The target is the bacterial small ribosomal subunit protein bS20, and the starting design is an 86-residue minibinder with four helices. All structures and binding changes here come from computation, and none has been checked by measurement.

Target sequence: MANHPSAIKRQRQDKKRRLRNKSCRSTINTTVKKIFSSVEEKDNDGIQLYYKQAIARIDSAVTKGILHRNTASRRISRLTKKVNSLSS

Starting design: DEEEEEEDAEIILKLLKISIKYALKQAGKGSPNVIKILKSAIRIAIKYLEKDDDKDAKEFAKNLKKALKDPPNFLKNMKKIYKALQ

Computed backbone of the complex, before any changes:
Amino acid sequence: MANHPSAIKRQRQDKKRRLRNKSCRSTINTTVKKIFSSVEEKDNDGIQLYYKQAIARIDSAVTKGILHRNTASRRISRLTKKVNSLSS
Amino acid sequence: DEEEEEEDAEIILKLLKISIKYALKQAGKGSPNVIKILKSAIRIAIKYLEKDDDKDAKEFAKNLKKALKDPPNFLKNMKKIYKALQ
């Protein structure tokens, strides 16, 4: 039975990419939690450090499309309507 | 897939929410970095929302842009958004 190395390589690359993207989201979530903790502890140095890290990681993830760009966020729709209803 | 989309949006909204909370607590005591941090979070949110074809996402991005262009009402507008994020 013939082995199909290019198909195996493609499967392996697709899995690696998905795991890397999941790891990126996990790291972002951890960094955001550190911001929250630093604000609560009034740790001004930690706030600036973790914001700088979070901003850089999230901005890169948005640019690379790692954060999902879907059109159907119910959360965003509800927020938009709520903000508009509070308009002066 | 829908659950993942809401999780990714929640990352952006959590960053925005905590940045507004911090800026409102520091109003009048202000380090200039607090407002810079909030504006950075707002610009990331705008970038994320504008990649979405959805009408409501684009409208929210427009509201954020309007707040950036209205310095006298900036924190008032952030307070509205913070209430909506609750």
């Amino acid at each position: 039975m013939a082995n199909h190395p290019s198909a195996i390589k493609r499967q392996r690359q697709d899995k690696k990419r998905r795991l890397r993207n999941k790891s990126c989201r996990s790291t972002i979530n951890t960094t955001v939690k550190k911001i929250f903790s630093s604000v609560e502890e009034k740790d001004n140095d930690g706030i600036q450090l973790y914001y700088k890290q979070a901003i850089a990681r999230i901005d890169s993830a948005v640019t690379k499309g790692i954060l999902h760009r879907n059109t159907a966020s119910r959360r965003i729709s509800r927020l938009t309507k709520k903000v508009n209803s509070l308009s002066s | 897939d829908e659950e993942e989309e809401e999780e990714d949006a929640e990352i952006i909204l959590k960053l925005l929410k905590i940045s507004i909370k911090y800026a409102l607590k520091q109003a009048g005591k202000g380090s200039p970095n607090v407002i810079k941090i909030l504006k950075s979070a707002i610009r990331i949110a705008i970038k994320y929302l504008e990649k979405d074809d959805d009408k409501d996402a684009k409208e929210f991005a427009k509201n954020l842009k309007k707040a950036l262009k209205d310095p006298p009402n900036f924190l008032k507008n952030m307070k509205k958004i913070y209430k909506a994020l609750q």

Binder helix 1 lays Ile11, Leu15, Ile18 and Tyr22 along a hydrophobic target surface that includes Ile28, Phe36, Ile47 and Tyr51. Helix 2 follows the target from Tyr51 to the loop around His68 and Arg69, while helices 3 and 4 meet the target's last helix near Leu79, Val83 and Leu86. Each trial makes replacements in the baseline, the best binder so far, which is initially this design.

## Trial 1: Lys80Arg

Binder Lys80, in helix 4, rests against target Leu86 and hydrogen-bonds to its backbone. Arginine leaves predicted binding about the same. It touches target Leu86 and Ser87 and moves the hydrogen bond to the Val83 backbone, apparently an even trade between long, positive side chains. The baseline keeps lysine.

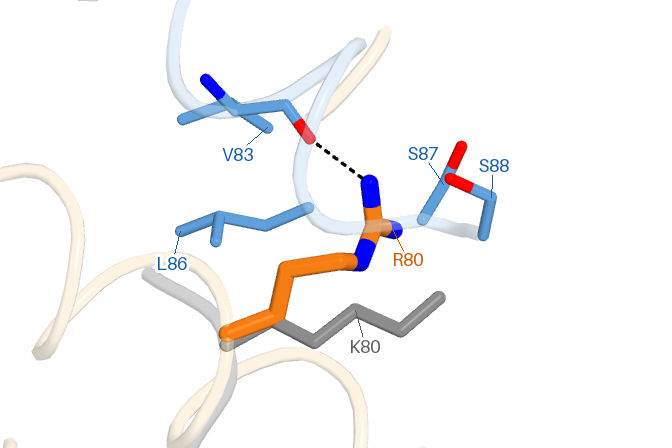
Lys80Arg, with the old side chain in gray, the new one in orange, and target Val83, Leu86, Ser87 and Ser88 in blue. Dashes in these pictures mark polar contacts in a single prediction; the text goes by what most predictions agree on, which may be fewer bonds.

## Trial 2: Ala9Glu

Binder Ala9, in helix 1, only grazes target Ile76. The replacement is predicted to improve binding and joins the baseline. Glu9 reaches target Asn70 and Ile76, hydrogen-bonds to Ser73 and forms a salt bridge with Arg75. Binder Asp52 also pairs with target Arg69. The longer, acidic side chain probably complements a basic patch that alanine cannot engage.

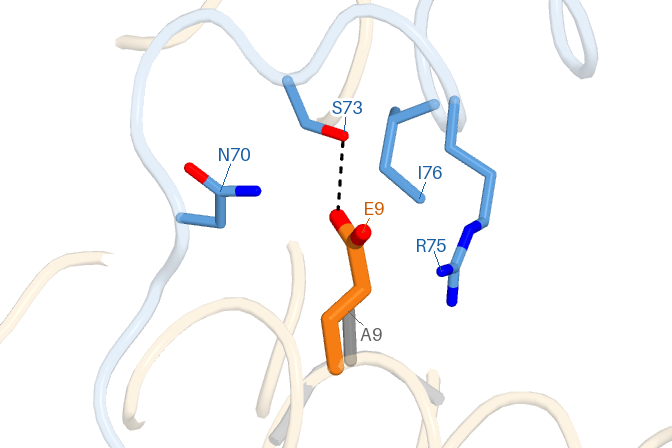
Ala9Glu beside target Asn70, Ser73, Arg75 and Ile76.

## Trial 3: Ile18Leu + Asp52Lys

Binder Ile18 sits against target Ile35, Phe36 and Val39, and the binder's loop residue Asp52 pairs with target Arg69. This combination underperforms in silico and is dropped. Leu18 trades packing against target Val39 for Tyr51, while Lys52 gives up the salt bridge and bonds to the backbone of target Thr71. Positive charge beside a basic loop is a plausible cost, though either replacement could be responsible.

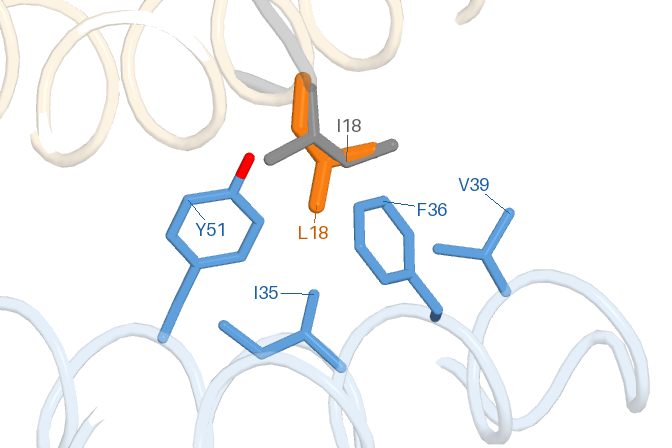
Ile18Leu with target Ile35, Phe36, Val39 and Tyr51.

## Trial 4: Lys80Ile + Leu85Met

In binder helix 4, Lys80 contacts target Leu86 and Leu85 contacts target Leu79. The calculation favors the pair, and both are carried forward. Ile80 stays against target Leu86 without the hydrogen bond, Met85 stays against target Leu79, and binder Ala84 gains contact with target Val83. Nonpolar packing may suit this end of the target, but the trial cannot divide the credit.

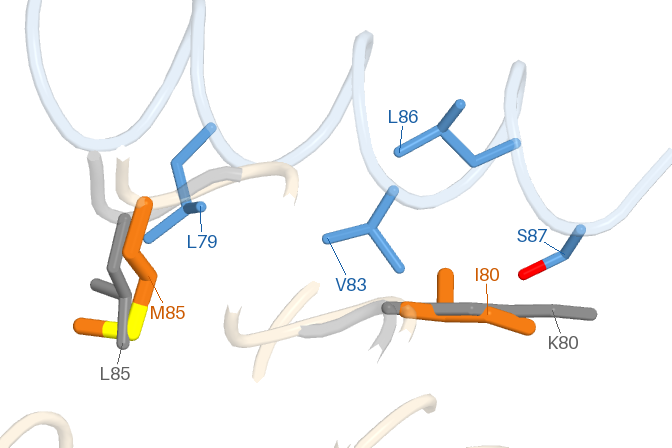
Lys80Ile + Leu85Met near target Leu79, Val83, Leu86 and Ser87.

## Trial 5: Tyr48Asp

Binder Tyr48, in helix 2, spreads across target Val62, Leu67, His68 and Arg69. Aspartate is predicted to impair binding severely, so tyrosine stays. Asp48 still touches target Val62 and forms a salt bridge with Arg69, but no longer reaches Leu67 or His68. The new charge pair seems a poor substitute for the broad surface of an aromatic ring.

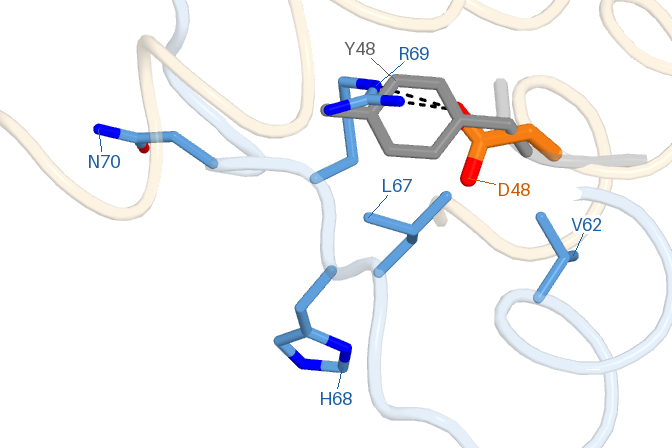
Tyr48Asp with target Val62, Leu67, His68, Arg69 and Asn70.

## Trial 6: Tyr22Phe + Ile44Phe

Binder Tyr22 touches target Ile47, and binder Ile44, in helix 2, lies against target Ile55, Ile58 and Asp59. In silico the variant underperforms by a wide margin and is discarded. Both phenylalanines keep those partners, and Phe22 adds target Val39, so their contacts do not explain the drop. Crowding at position 44 or loss of the tyrosine hydroxyl could contribute.

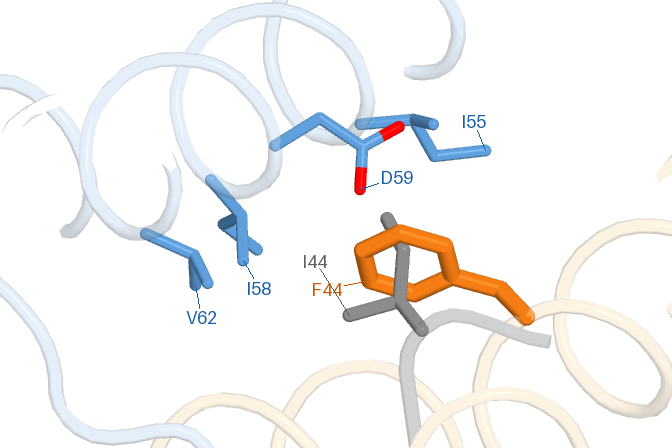
Ile44Phe among target Ile55, Ile58, Asp59 and Val62.

## Trial 7: Glu9Tyr

In the current baseline, binder Glu9 pairs with target Arg69, hydrogen-bonds to Ser73 and touches Ile76. Tyrosine is strongly disfavored by the calculation, and the baseline holds. The ring lies against target Ala72 and Ile76, but both polar interactions disappear. This suggests that glutamate's advantage over alanine comes from charge and hydrogen bonding more than from size.

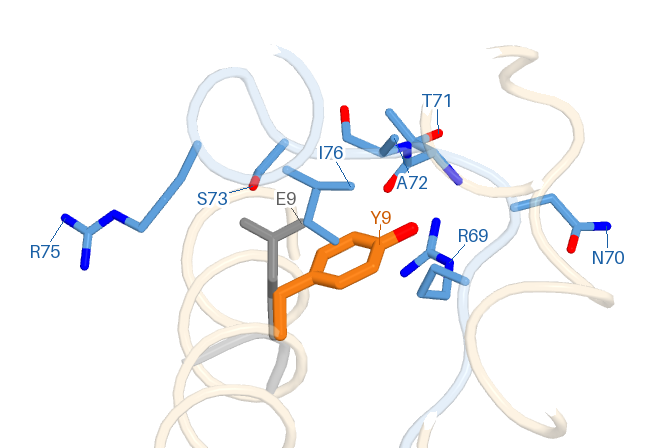
Glu9Tyr beside target Arg69, Ala72, Ser73, Arg75 and Ile76.

## Trial 8: Glu9Lys + Ile37Met

Binder Glu9 again starts with target Arg69, Ser73 and Ile76 as partners, while binder Ile37, in helix 2, leans on target Tyr51. Together the replacements are predicted to impair binding, and neither is kept. Lys9 bonds to the backbone of target Thr71 but loses the salt bridge, and Met37 remains on target Tyr51. An unfavorable charge reversal would fit the other results at position 9, although it is not isolated here.

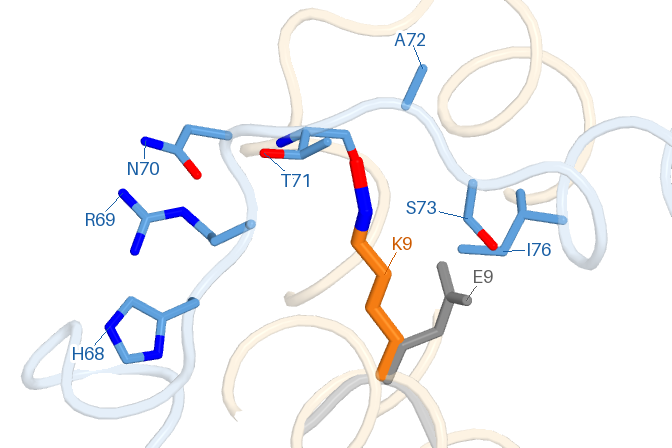
Glu9Lys with target Arg69, Thr71, Ser73 and Ile76.

## Trial 9: Ile18Ser + Ala57Glu

Binder Ile18 contacts target Phe36, and binder Ala57, in helix 3, only brushes target Arg69 and Ile76. The calculation disfavors this variant, leaving the baseline unchanged. Glu57 gains a salt bridge with target Arg69 and packs against Ile76. Ser18 makes a backbone hydrogen bond to target Tyr51 but leaves Phe36. The lost hydrophobic contact may outweigh the added charge pair.

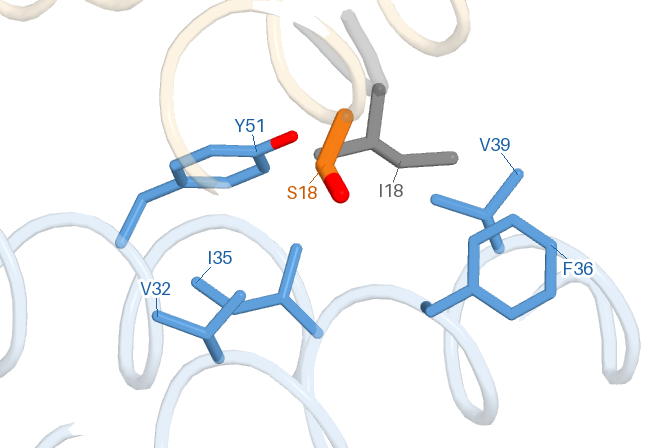
Ile18Ser near target Val32, Ile35, Phe36, Val39 and Tyr51.

## Trial 10: Glu5Asp

Binder Glu5, early in helix 1, touches target Asn70. Shortening it makes no clear difference in silico, and glutamate stays. Asp5 keeps both the charge and the contact, so exact side-chain length seems to matter little here.

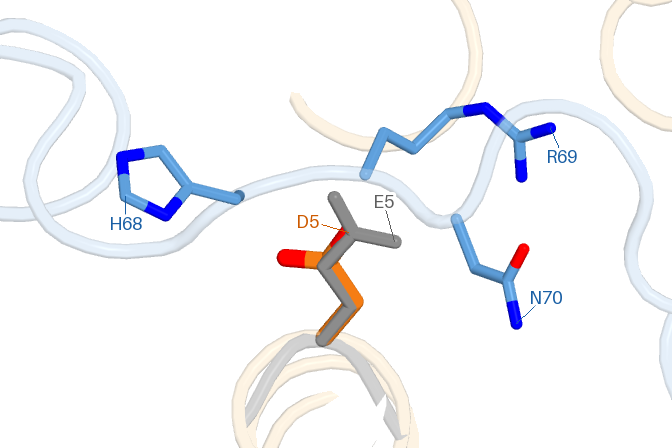
Glu5Asp beside target His68, Arg69 and Asn70.

## Trial 11: Glu4Arg + Asn63Leu

Binder Glu4 forms a salt bridge with target Arg25, while binder Asn63, in helix 3, touches target Val83 and hydrogen-bonds to Asn84. The variant comes out about level with the baseline in the calculation and is not adopted. Arg4 places a like charge near target Arg25, and Leu63 keeps only the contact with target Val83. The two lost polar interactions may be worth little, or other changes may offset them.

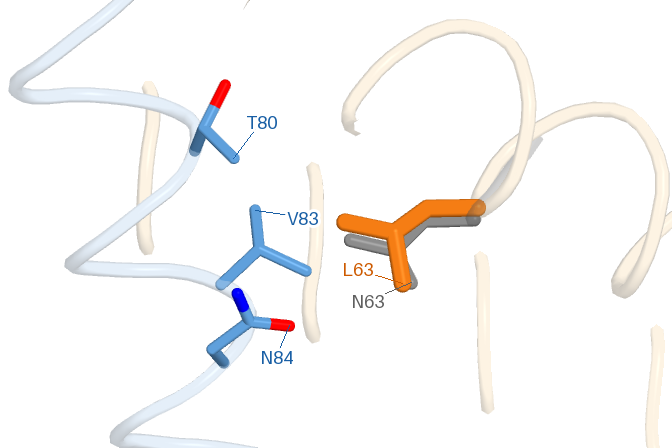
Asn63Leu with target Thr80, Val83 and Asn84.

## Trial 12: Ile44Val + Asp56Pro

Binder Ile44 meets target Ile55, Ile58 and Asp59. Binder Asp56, near the start of helix 3, hydrogen-bonds to target Ser77 and, through its backbone, to Thr80. The variant outperforms the baseline in silico and takes its place.

Val44 keeps the same partners, and binder Ile12 now reaches target Ile58. Pro56 loses the hydrogen bond to target Ser77 but retains the packing there and the bond to Thr80. Valine may let the helices settle closer, and proline may stiffen the first turn of its helix, but neither is tested alone.

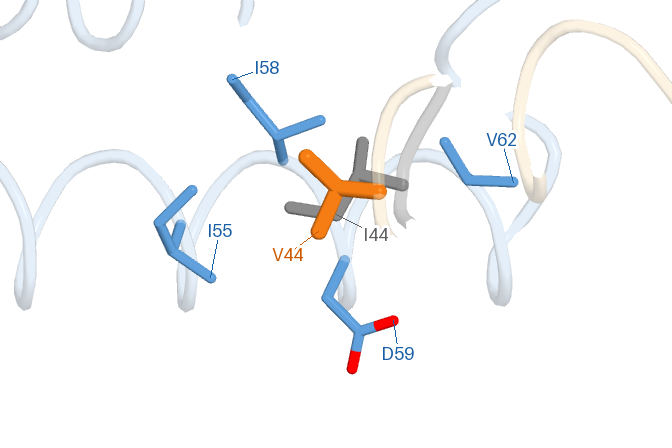
Ile44Val among target Ile55, Ile58, Asp59 and Val62.

## Trial 13: Ile18Leu + Asp54Ser

Binder Ile18 rests on target Phe36, and the binder's loop residue Asp54 pairs with target Arg69 and touches Thr71. These replacements are predicted to impair binding and are set aside. Leu18 adds target Ile35, whereas Ser54 only skims target Thr71. Target Arg69 loses its salt bridges to binder positions 54 and 9. That loss is a plausible cause, but Leu18 also appears in trial 3 and cannot be ruled out.

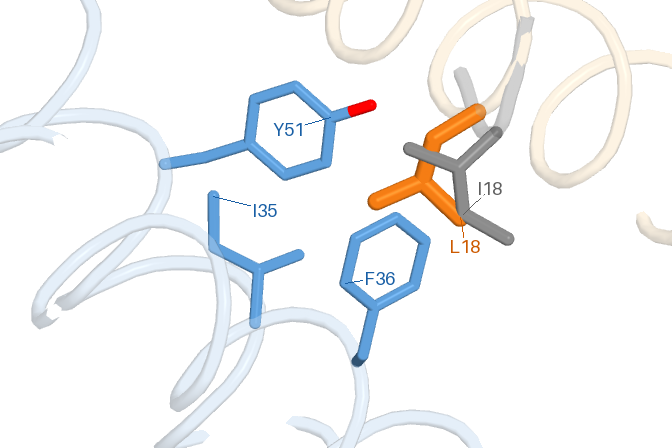
Ile18Leu with target Ile35, Phe36 and Tyr51.

## Trial 14: Glu4Phe + Glu59Asp

Binder Glu4 pairs with target Arg25, and binder Glu59, in helix 3, lies against target Thr80. Predicted binding is essentially unchanged, so the baseline stands. Phe4 touches target Arg25 without a salt bridge, and Asp59 hardly reaches target Thr80. As in trial 11, the charge at binder position 4 appears dispensable.

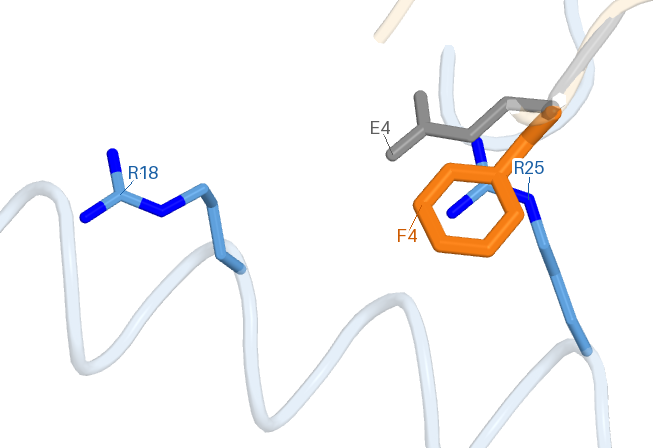
Glu4Phe near target Arg18 and Arg25.

## Trial 15: Tyr22Ala + Leu49Tyr

Binder Tyr22 covers target Val39 and Ile47, while binder Leu49, in helix 2, has only glancing contact with target Arg69 and Ile76. The calculation heavily disfavors the pair, and it is dropped. Ala22 has no stable contact with the target. Tyr49 presses against target Arg69 and Ile76, and binder Glu9 loses its hold on target Arg75 and Ile76. Uncovering a hydrophobic patch and crowding Glu9 could both contribute.

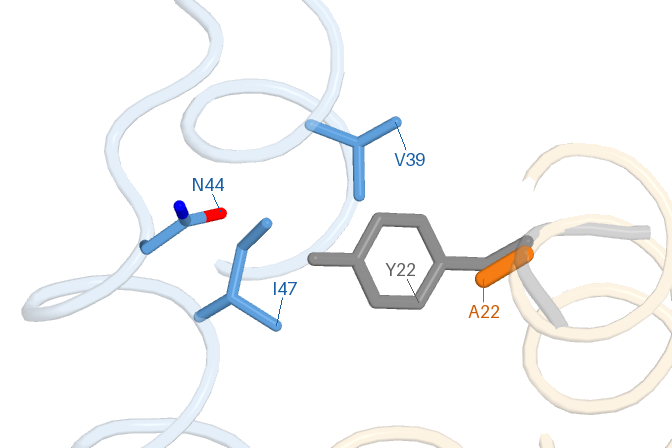
Tyr22Ala beside target Val39, Asn44 and Ile47.

## Trial 16: Leu15Tyr

Binder Leu15, midway along helix 1, sits against target Tyr51. The replacement underperforms sharply in silico, so leucine remains. Tyr15 meets target Val32 and Ile58 instead, and contacts shift along the helix, with binder Glu4 leaving target Arg25. The larger, more polar ring probably fits poorly and disturbs how the helix is seated.

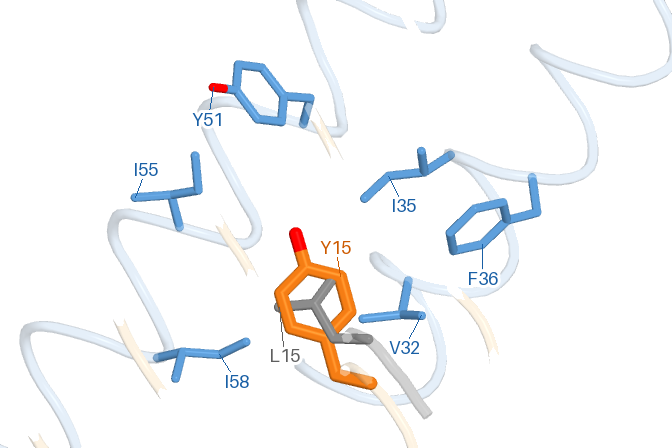
Leu15Tyr among target Val32, Ile35, Phe36, Tyr51, Ile55 and Ile58.

## Trial 17: Ile80Lys

Binder Ile80 lies against target Leu86, and this replacement restores the starting residue. It is predicted to impair binding, so isoleucine is retained. Lys80 now makes only faint contact with target Leu86 and Ser87, and binder Glu9 loses its salt bridge with target Arg69. Because binder Met85 is unchanged, the trial shows that Ile80 itself helps in this baseline, probably through steadier nonpolar packing.

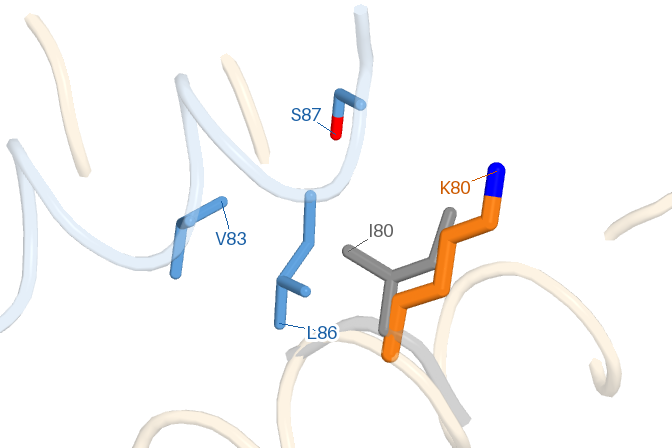
Ile80Lys with target Val83, Leu86 and Ser87.

## The final design

The best design is the baseline from trial 12, carrying Ala9Glu + Ile44Val + Asp56Pro + Lys80Ile + Leu85Met. It far outperforms the starting design in silico, and its interface is predicted with confidence.

Final sequence: DEEEEEEDEEIILKLLKISIKYALKQAGKGSPNVIKILKSAIRVAIKYLEKDDDKPAKEFAKNLKKALKDPPNFLKNMKIIYKAMQ

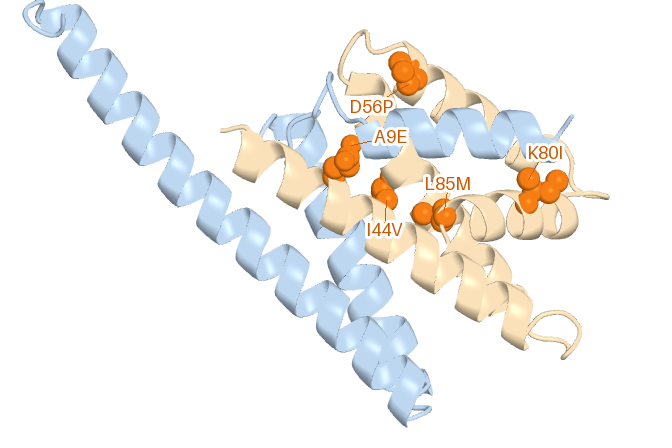
The whole final complex, with the target in pale blue, the binder in pale orange and the side chains that differ from the start as orange spheres.

## What this target wants from a binder

Along the target's hydrophobic face, the predictions favor closely fitted side chains: binder Leu15 on target Tyr51, binder Ile18 on target Phe36, and binder Tyr22 over target Val39 and Ile47. A compact aliphatic residue at binder position 44 appears to suit target Ile55 and Ile58. The evidence for positions 18, 22 and 44 comes only from paired replacements.

Around the target's Arg69 loop, the predictions favor an aromatic ring at binder position 48 with acidic residues nearby. Binder Glu9 is the best-supported acid, and paired trials suggest keeping Asp52 and Asp54. Against target Leu86, the calculation prefers isoleucine to lysine at binder position 80. Binder Pro56 and Met85 belong to favored pairs, with their own contributions unknown, while positions 4, 5, 59 and 63 appear tolerant of the replacements tried.

The predictions argue against tyrosine at binder positions 9 and 15 and, less certainly, against large rings at 44 and 49, small residues at 18 and 22, and lysine at 9 and 52. They also disfavor giving up the broad aromatic contact at position 48 to gain a salt bridge.